# Reshaping a nanobody against a SEC-C motif protein

The target is a bacterial SEC-C motif-containing protein: MKESMDTCPCGSGKAFSECCEPFIRRTSKPHTAEQLMRSRFSAYTLNEVDYLWETHHPNYRAGLTKEAISHSAKNTDWTRLDVLDHQWTENSTTAIVEFKAFFNENGKEQNLHERSNFVKEGDQWLYTDGDFNPQRASNKTIGRNDPCPCGSGKKYKKCCGR

The starting binder is a nanobody: EVQLQESGGGLVQAGGSLRLSCAASGSTFSNSYMGWYRQAPGKQREVVAVIFSDGVTYYVDSVKGRFTISRDNAKNTVYLQMNSLKPEDTAVYYCNVGRVAFGFRAEWGKGTLVTVSS

In silico complex, binder last:
Amino acid sequence: MKESMDTCPCGSGKAFSECCEPFIRRTSKPHTAEQLMRSRFSAYTLNEVDYLWETHHPNYRAGLTKEAISHSAKNTDWTRLDVLDHQWTENSTTAIVEFKAFFNENGKEQNLHERSNFVKEGDQWLYTDGDFNPQRASNKTIGRNDPCPCGSGKKYKKCCGR
Amino acid sequence: EVQLQESGGGLVQAGGSLRLSCAASGSTFSNSYMGWYRQAPGKQREVVAVIFSDGVTYYVDSVKGRFTISRDNAKNTVYLQMNSLKPEDTAVYYCNVGRVAFGFRAEWGKGTLVTVSS
Repeated sequence: MKESMDTCPCGSGKAFSECCEPFIRRTSKPHTAEQLMRSRFSAYTLNEVDYLWETHHPNYRAGLTKEAISHSAKNTDWTRLDVLDHQWTENSTTAIVEFKAFFNENGKEQNLHERSNFVKEGDQWLYTDGDFNPQRASNKTIGRNDPCPCGSGKKYKKCCGR
Repeated sequence: EVQLQESGGGLVQAGGSLRLSCAASGSTFSNSYMGWYRQAPGKQREVVAVIFSDGVTYYVDSVKGRFTISRDNAKNTVYLQMNSLKPEDTAVYYCNVGRVAFGFRAEWGKGTLVTVSS
């Protein structure tokens, strides 16, 4: 059965070619840390090791190798991504993205819950590190893909969270 | 969470052998890898060898054929057998437990000194 490339692996609901593919192919750069984070999730599902290496801040790579990235990408069945929070403003050079990334392991669905830090250097967002055991999401957390609280019927990111 | 205990360092003459061990205790991530790294005075810390949970290994070129990494899953312990030691192998050797899962996590031991005399 052919894999459909119309839907982006990151779970945005957009076509891959209009979501993460331009970033992974370097024809465009992510504007926000969330776009970078989604592109890194897609890159893991596609074994795009060089992209993952290049988008990880060099000062936060101590002990990381491309071989470890490749081994992880090949051996993890990532299934979906839920973005829970994105703390960012247009002119900021730092950002936080909180998410759950789901994967299958031994026939069971597991998730990684992380609050990740990002920095912008020049025009490039980079992943740095994260809190890998956040106990709670913010009480004010409205996911970008959640229904907007204004009642419009649109996703938050397409309405009040623009 | 993960605590790492290294042992086996010391002084040895060139051509000799040492076996380093590192036991991990506490909570570990599934699909963690374990590794050995070293830092010589005035140098950056560099990877020496890594062993993944599935048994796949990686070695830096300068130690291939002389060093062997192995893992005892029952004891959650990683070993580094170092044969044919050279003065260039003198460094503090660090054990780690790492996971690449969307991000990168690593926990490090305190290090054990290996000195190779000529």

Residues are numbered sequentially along each chain, with no antibody numbering scheme. The site includes a hydrophobic patch where the target's helical F41 and Y44 meet W78 and F99 on its strands. Nearby lie a target loop carrying A62, G63 and L64, and a helix carrying E67, A68, H71 and S72. The binder's CDR3 reaches into the patch, while CDR1 and CDR2 meet that helix.

All structures and binding changes here are computed, not measured. Each variant is built on the best design so far, the incumbent, and compared with it.

## 1. F52D and Y58F

Binding-wise, the variant with F52D and Y58F in CDR2 is predicted to be severely impaired. In the incumbent, F52 rests against the target's A68 and H71, and Y58 against its E67. The variant cannot be placed reliably, so its contacts are unknown. Putting a charge where a ring covered the helix is a plausible cause, but the two replacements are not separated.

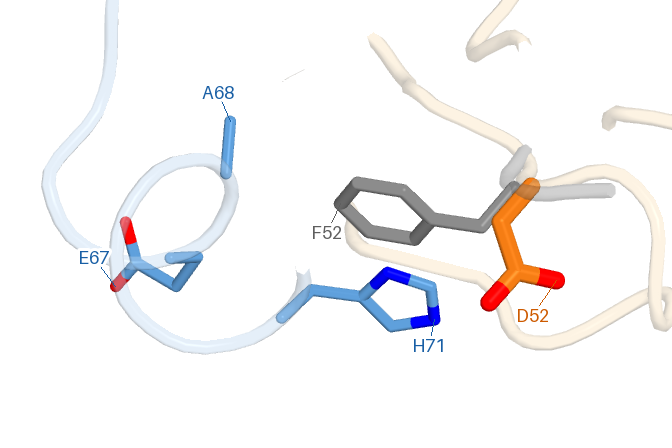
F52D laid onto the earlier design's pose near E67, A68 and H71, with the old side chain gray, the new one orange and target residues blue. Only one of the repeated predictions is pictured each time, with dashes for its possible hydrogen bonds; the text follows the consensus of the predictions, so the two can differ.

## 2. G103Y

Carrying G103Y in CDR3, the binder is predicted to bind less well than the incumbent. Glycine only grazes the target, whereas tyrosine lies against its E114 and Y127. Next door, however, the binder's F102 loses its backbone hydrogen bond to the target's Y44. The added bulk may disturb how the loop sits.

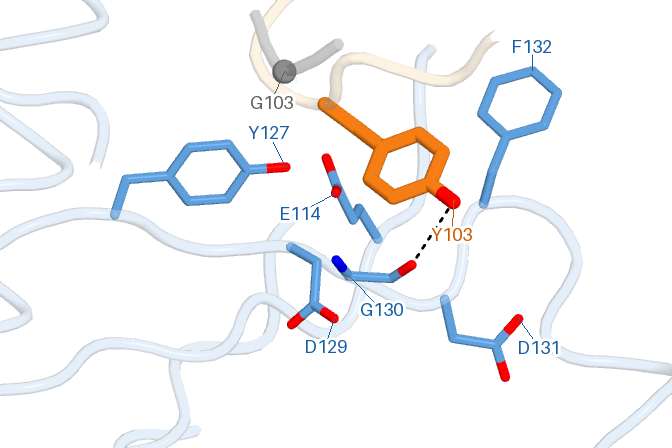
G103Y beside the target's E114, Y127 and F132.

## 3. R99M

The R99M variant shows poorer predicted binding. This CDR3 arginine hardly reaches the target's F103, and methionine finds a contact with the target's F132. Meanwhile, the binder's N31 loses its hydrogen bond to the target's E105, and its F104 leaves the target's A62. Arginine may therefore help position its surroundings.

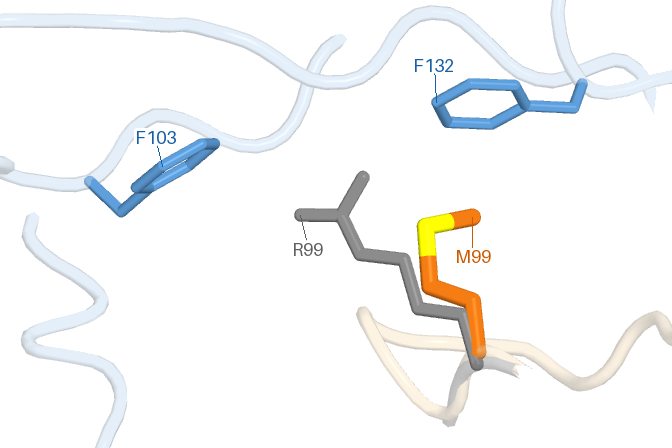
R99M with the target's F103 and F132.

## 4. Y33F and F102I

Together, Y33F in CDR1 and F102I in CDR3 make the binder stickier in the model, and this variant becomes the incumbent. F33 gives up tyrosine's hydrogen bond to the backbone of the target's G63 but stays against A68. I102 keeps the target's M37, F41, W78 and F99, and now packs against Y44 instead of bonding to it. The binder's F104 also gains a backbone hydrogen bond to the target's Y127. An aliphatic side chain may suit this aromatic patch, though either replacement could be responsible.

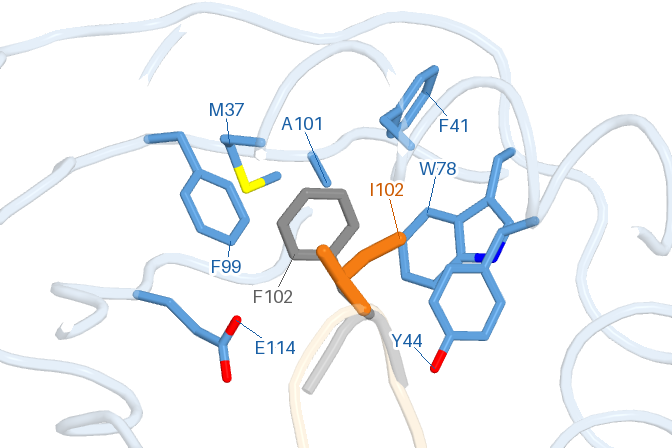
F102I among the target's M37, F41, Y44, W78 and F99.

## 5. R105K

Predicted binding after R105K is essentially unchanged, so the incumbent stays. Both CDR3 side chains lean on the target's F132. A long, positively charged residue of either kind seems to serve.

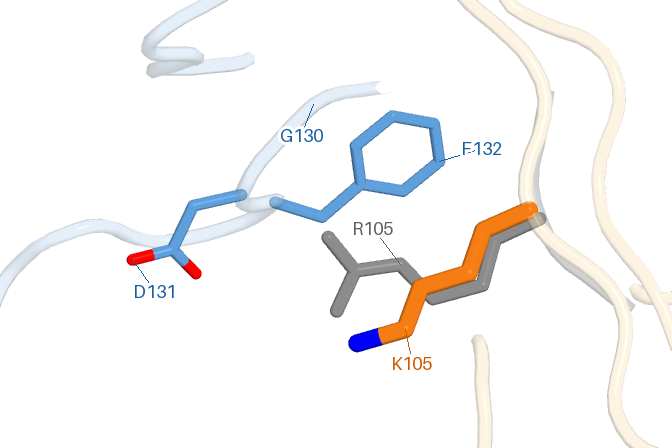
R105K near the target's G130, D131 and F132.

## 6. F29I and F104I

With F29I in CDR1 and F104I in CDR3, predicted binding is badly impaired. F104 spans the target's H56, A62, G63 and L64, but isoleucine retains only H56 and L64 of these, along with the backbone bond to Y127. The binder shifts, bringing the previously unengaged position 29 onto the target's F132 and pulling F33 off the target's A68. Losing a broad ring against the loop is a likely cause, although F29I may contribute.

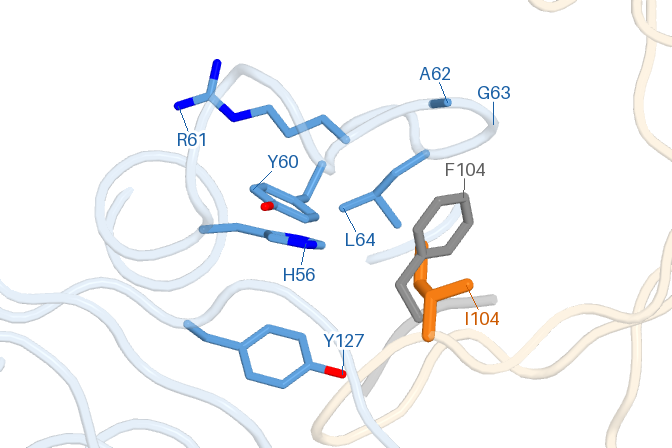
F104I beside the target's H56, A62, G63 and L64.

## 7. F29K, D54E and G103K

Carrying F29K, D54E and G103K, the binder falls behind the incumbent in predicted binding. Position 29 still makes no lasting contact, and E54 in CDR2 preserves the hydrogen bond to the target's H71. K103 gains a salt bridge with the target's E114 and a hydrogen bond to its G130 backbone, yet the binder's I102 loses its backbone bond to the target's R40. As with G103Y, a side chain at 103 accompanies a lost bond at 102, hinting that the loop prefers glycine.

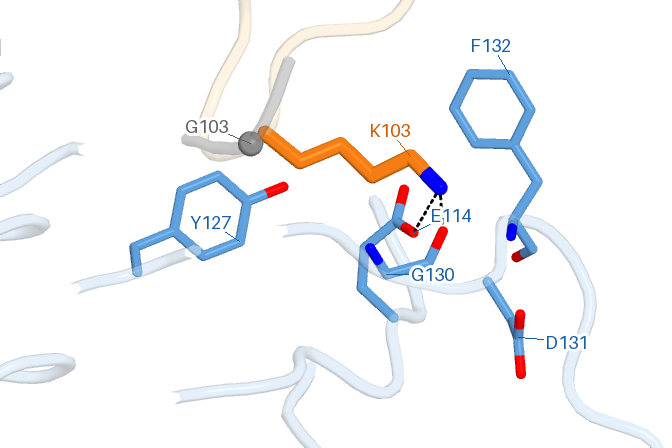
G103K among the target's E114, Y127, G130 and F132.

## 8. F33R

The F33R variant shows much poorer predicted binding. F33 sits against the target's A68, and with arginine no dependable binding arrangement emerges. A flexible, charged side chain is probably a poor partner for that small nonpolar surface.

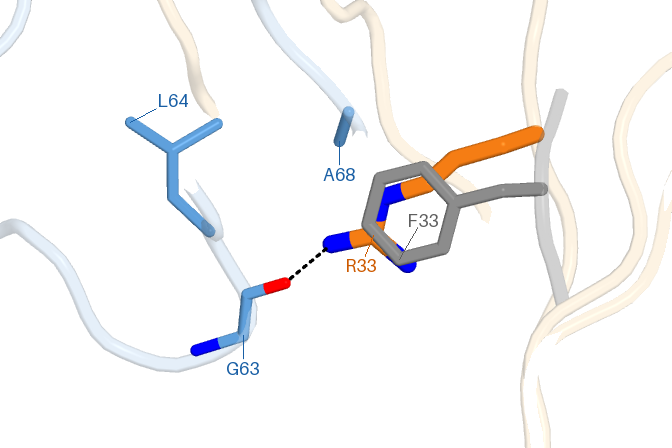
F33R near the target's G63, L64 and A68.

## 9. V100G, A101M and I102T

Three CDR3 replacements, V100G, A101M and I102T, leave the modelled binder far less sticky. Glycine abandons valine's packing against the target's Y44, A68, I69 and S72. M101, where alanine touched W78, takes over the hydrophobic patch, while T102 moves out to hydrogen-bond with the target's E114. The pose changes, and the binder's Y37 loses its hold on the target's G63. Filling the patch from another position apparently cannot make up for the rearrangement.

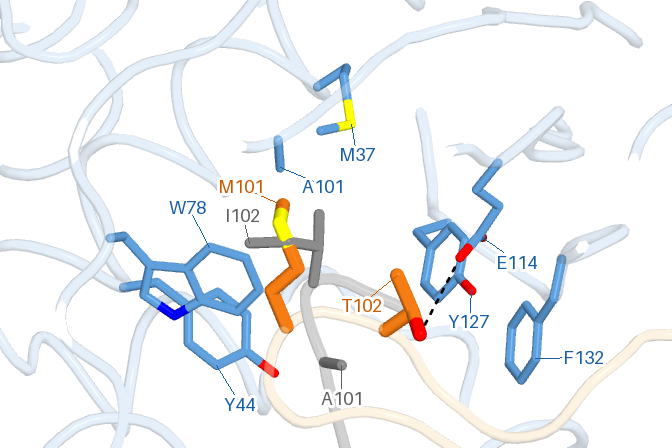
I102T and A101M with the target's M37, Y44, W78 and E114.

## 10. Y58H and I102V

Binding after Y58H and I102V is predicted to be reduced. H58 keeps tyrosine's contact with the target's E67. Valine, one carbon shorter than isoleucine, still touches the target's M37, F41 and F99 but loses Y44, W78 and the backbone bond to R40. That suggests an underfilled patch.

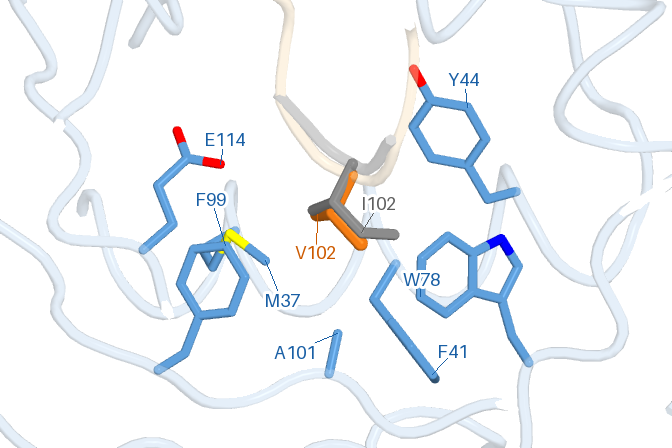
I102V with the target's M37, F41, Y44, W78 and F99.

## 11. N31S, R99L and I102V

The variant combining N31S, R99L and I102V is also impaired in predicted binding. Serine loses the faint contact N31 had with the target's E105, and L99, like methionine earlier, settles against the target's F132. V102 keeps the R40 bond this time but packs only on the target's F41 and F99. Valine again looks too short, though the change at 99 could also account for the decline.

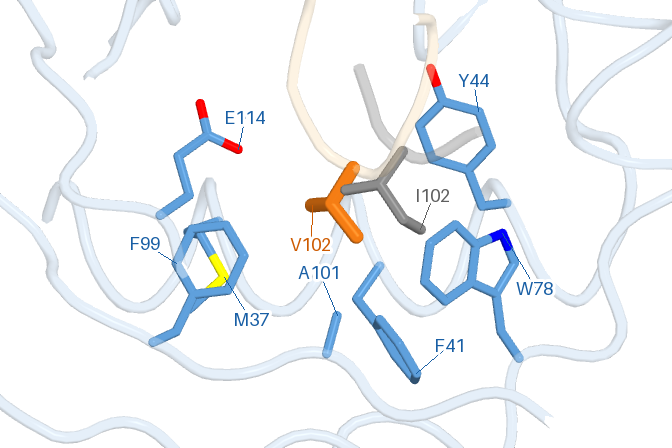
I102V facing the target's F41, W78 and F99.

## 12. F104Y

Carrying F104Y, the binder improves on the incumbent in predicted binding and takes its place. The ring stays against the target's H56, A62 and L64, and the new hydroxyl hydrogen-bonds to the backbone of A62 and L64. Those bonds appear to outweigh losing the ring's contact with G63 and the backbone bond from the binder's I102 to the target's R40. A loop with available backbone groups suits a ring with a polar tip.

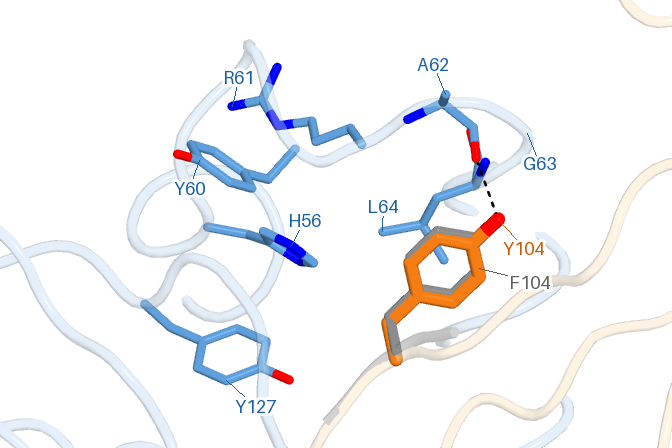
F104Y beside the target's H56, R61, A62 and L64.

## 13. F52I

The F52I variant shows far poorer predicted binding. Isoleucine touches the same target residues, A68 and H71, although the binder's V100 loses its own contact with A68. The contacts do not explain so large a drop. A flat ring may fit against the helix and its histidine better than a branched chain does.

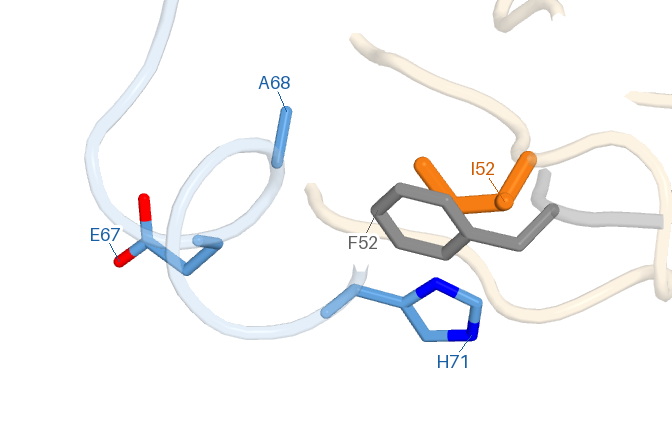
F52I near the target's E67, A68 and H71.

## 14. S30P, F33Y and I102K

S30P, F33Y and I102K together render the binder much less sticky in the model. Position 30 in CDR1 stays disengaged, and Y33 touches the target's A68 without recovering its original hydrogen bond. K102 still lies along the target's F41, Y44, W78 and F99, but brings a charge into nonpolar surroundings with no salt bridge to offset it. That is the likeliest cost, though it is not tested alone.

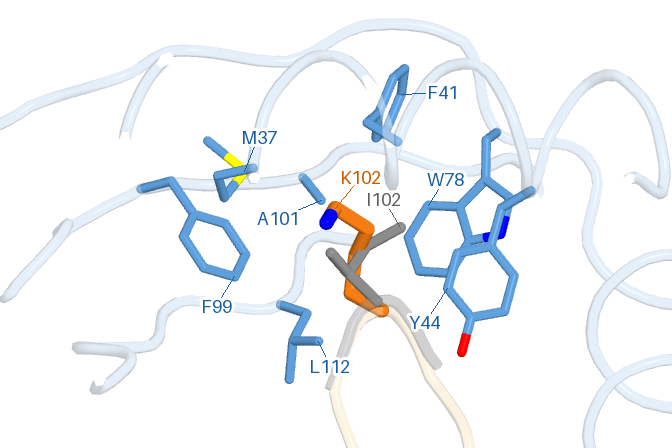
I102K among the target's F41, Y44, W78 and F99.

## 15. S32N, A101L and I102L

Predicted binding after S32N, A101L and I102L is improved, making this variant the incumbent. Position 32 in CDR1 has no stable contact before or after. L101 extends alanine's contact with the target's W78 to F103 and L112. L102 drops the target's M37 but keeps the rest of the patch, and a backbone bond to Y44 now comes from 102 instead of 101. The binder's R99 also gains a salt bridge with the target's E105. Wider hydrophobic coverage is a reasonable explanation, but the credit belongs to the set.

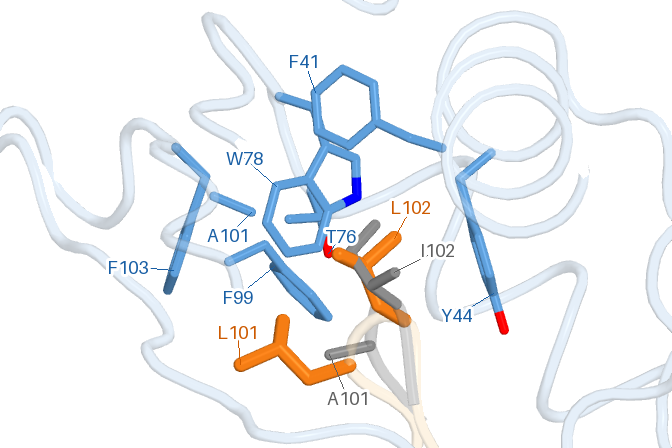
I102L and A101L with the target's Y44, W78, F99 and F103.

## 16. Y104H

Binding-wise, the Y104H variant is predicted to be greatly impaired. Tyrosine packs along the target's H56, R61, A62 and L64 and bonds to the loop's backbone. Histidine ends up against the target's F132 instead, as the binder shifts and its F33 and Y37 lose contacts. The smaller, more polar ring seems unable to anchor this side of the interface.

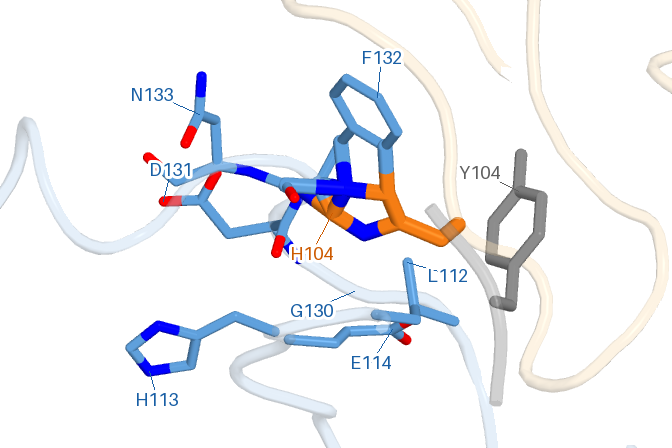
Y104H, with the old binder laid onto the new pose, near the target's L112, E114 and F132.

## 17. D54Y and L102F

Carrying D54Y and L102F, the binder is predicted to bind far less well than the incumbent. Y54 packs against the target's H71 but loses aspartate's hydrogen bond. F102 remains in the patch, trading the target's F41 for M37 and its backbone bond from Y44 to Y127. The pose moves, costing the binder's N31, F33 and Y37 contacts. Phenylalanine occupied 102 at the start, so the trouble may lie with its new neighbours or with D54Y.

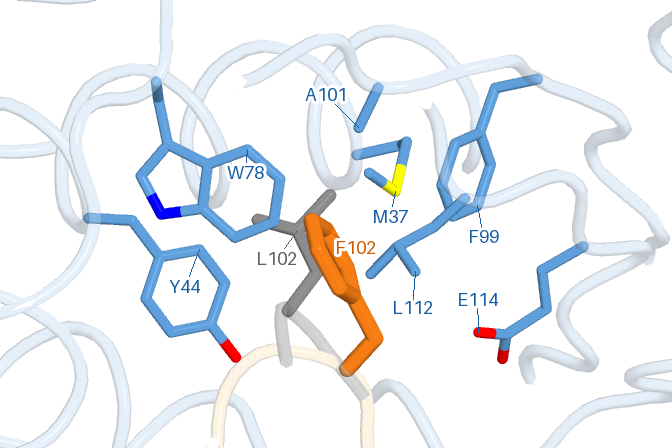
L102F among the target's M37, Y44, W78, F99 and L112.

## What this target wants

The best design is variant 15, predicted to bind far better than the start, with a confidently modelled interface. It carries S32N, Y33F, A101L, F102L and F104Y: EVQLQESGGGLVQAGGSLRLSCAASGSTFSNNFMGWYRQAPGKQREVVAVIFSDGVTYYVDSVKGRFTISRDNAKNTVYLQMNSLKPEDTAVYYCNVGRVLLGYRAEWGKGTLVTVSS

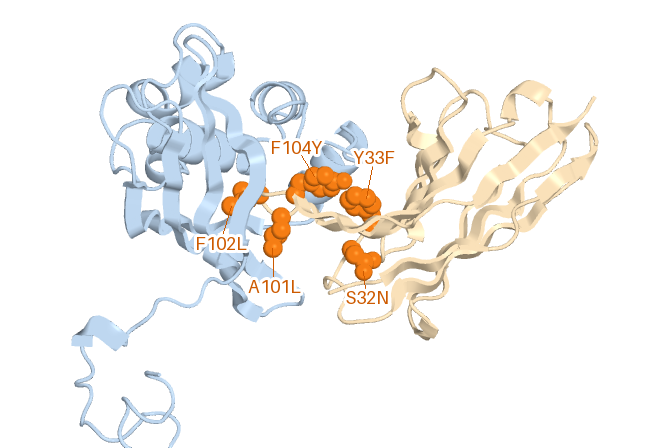
The final complex, with the target pale blue, the binder pale orange and side chains that differ from the start as orange spheres.

The predictions favor a hydrophobic CDR3 tip. The binder's V100 bridges the target's Y44 and A68, L101 covers its W78, F103 and L112, and leucine or isoleucine at 102 fills the patch of F41, Y44, W78 and F99. Variants with something shorter, polar or charged at 102 all score lower, though always alongside other replacements.

Against the target's A62–L64 loop, the predictions favor tyrosine at binder position 104, which offers both a broad ring and backbone hydrogen bonds, with framework Y37 and W108 in support. Against the helix carrying A68 and H71, they favor phenylalanine at binder positions 33 and 52, with D54 bonding to the histidine. Binder position 99 is best left as arginine and 103 as glycine, while 105 accepts arginine or lysine.

The changes to avoid are charge at 33 or 102, loss of the six-membered ring at 52 or 104, and bulk at 103, where new contacts come with weaker predicted binding.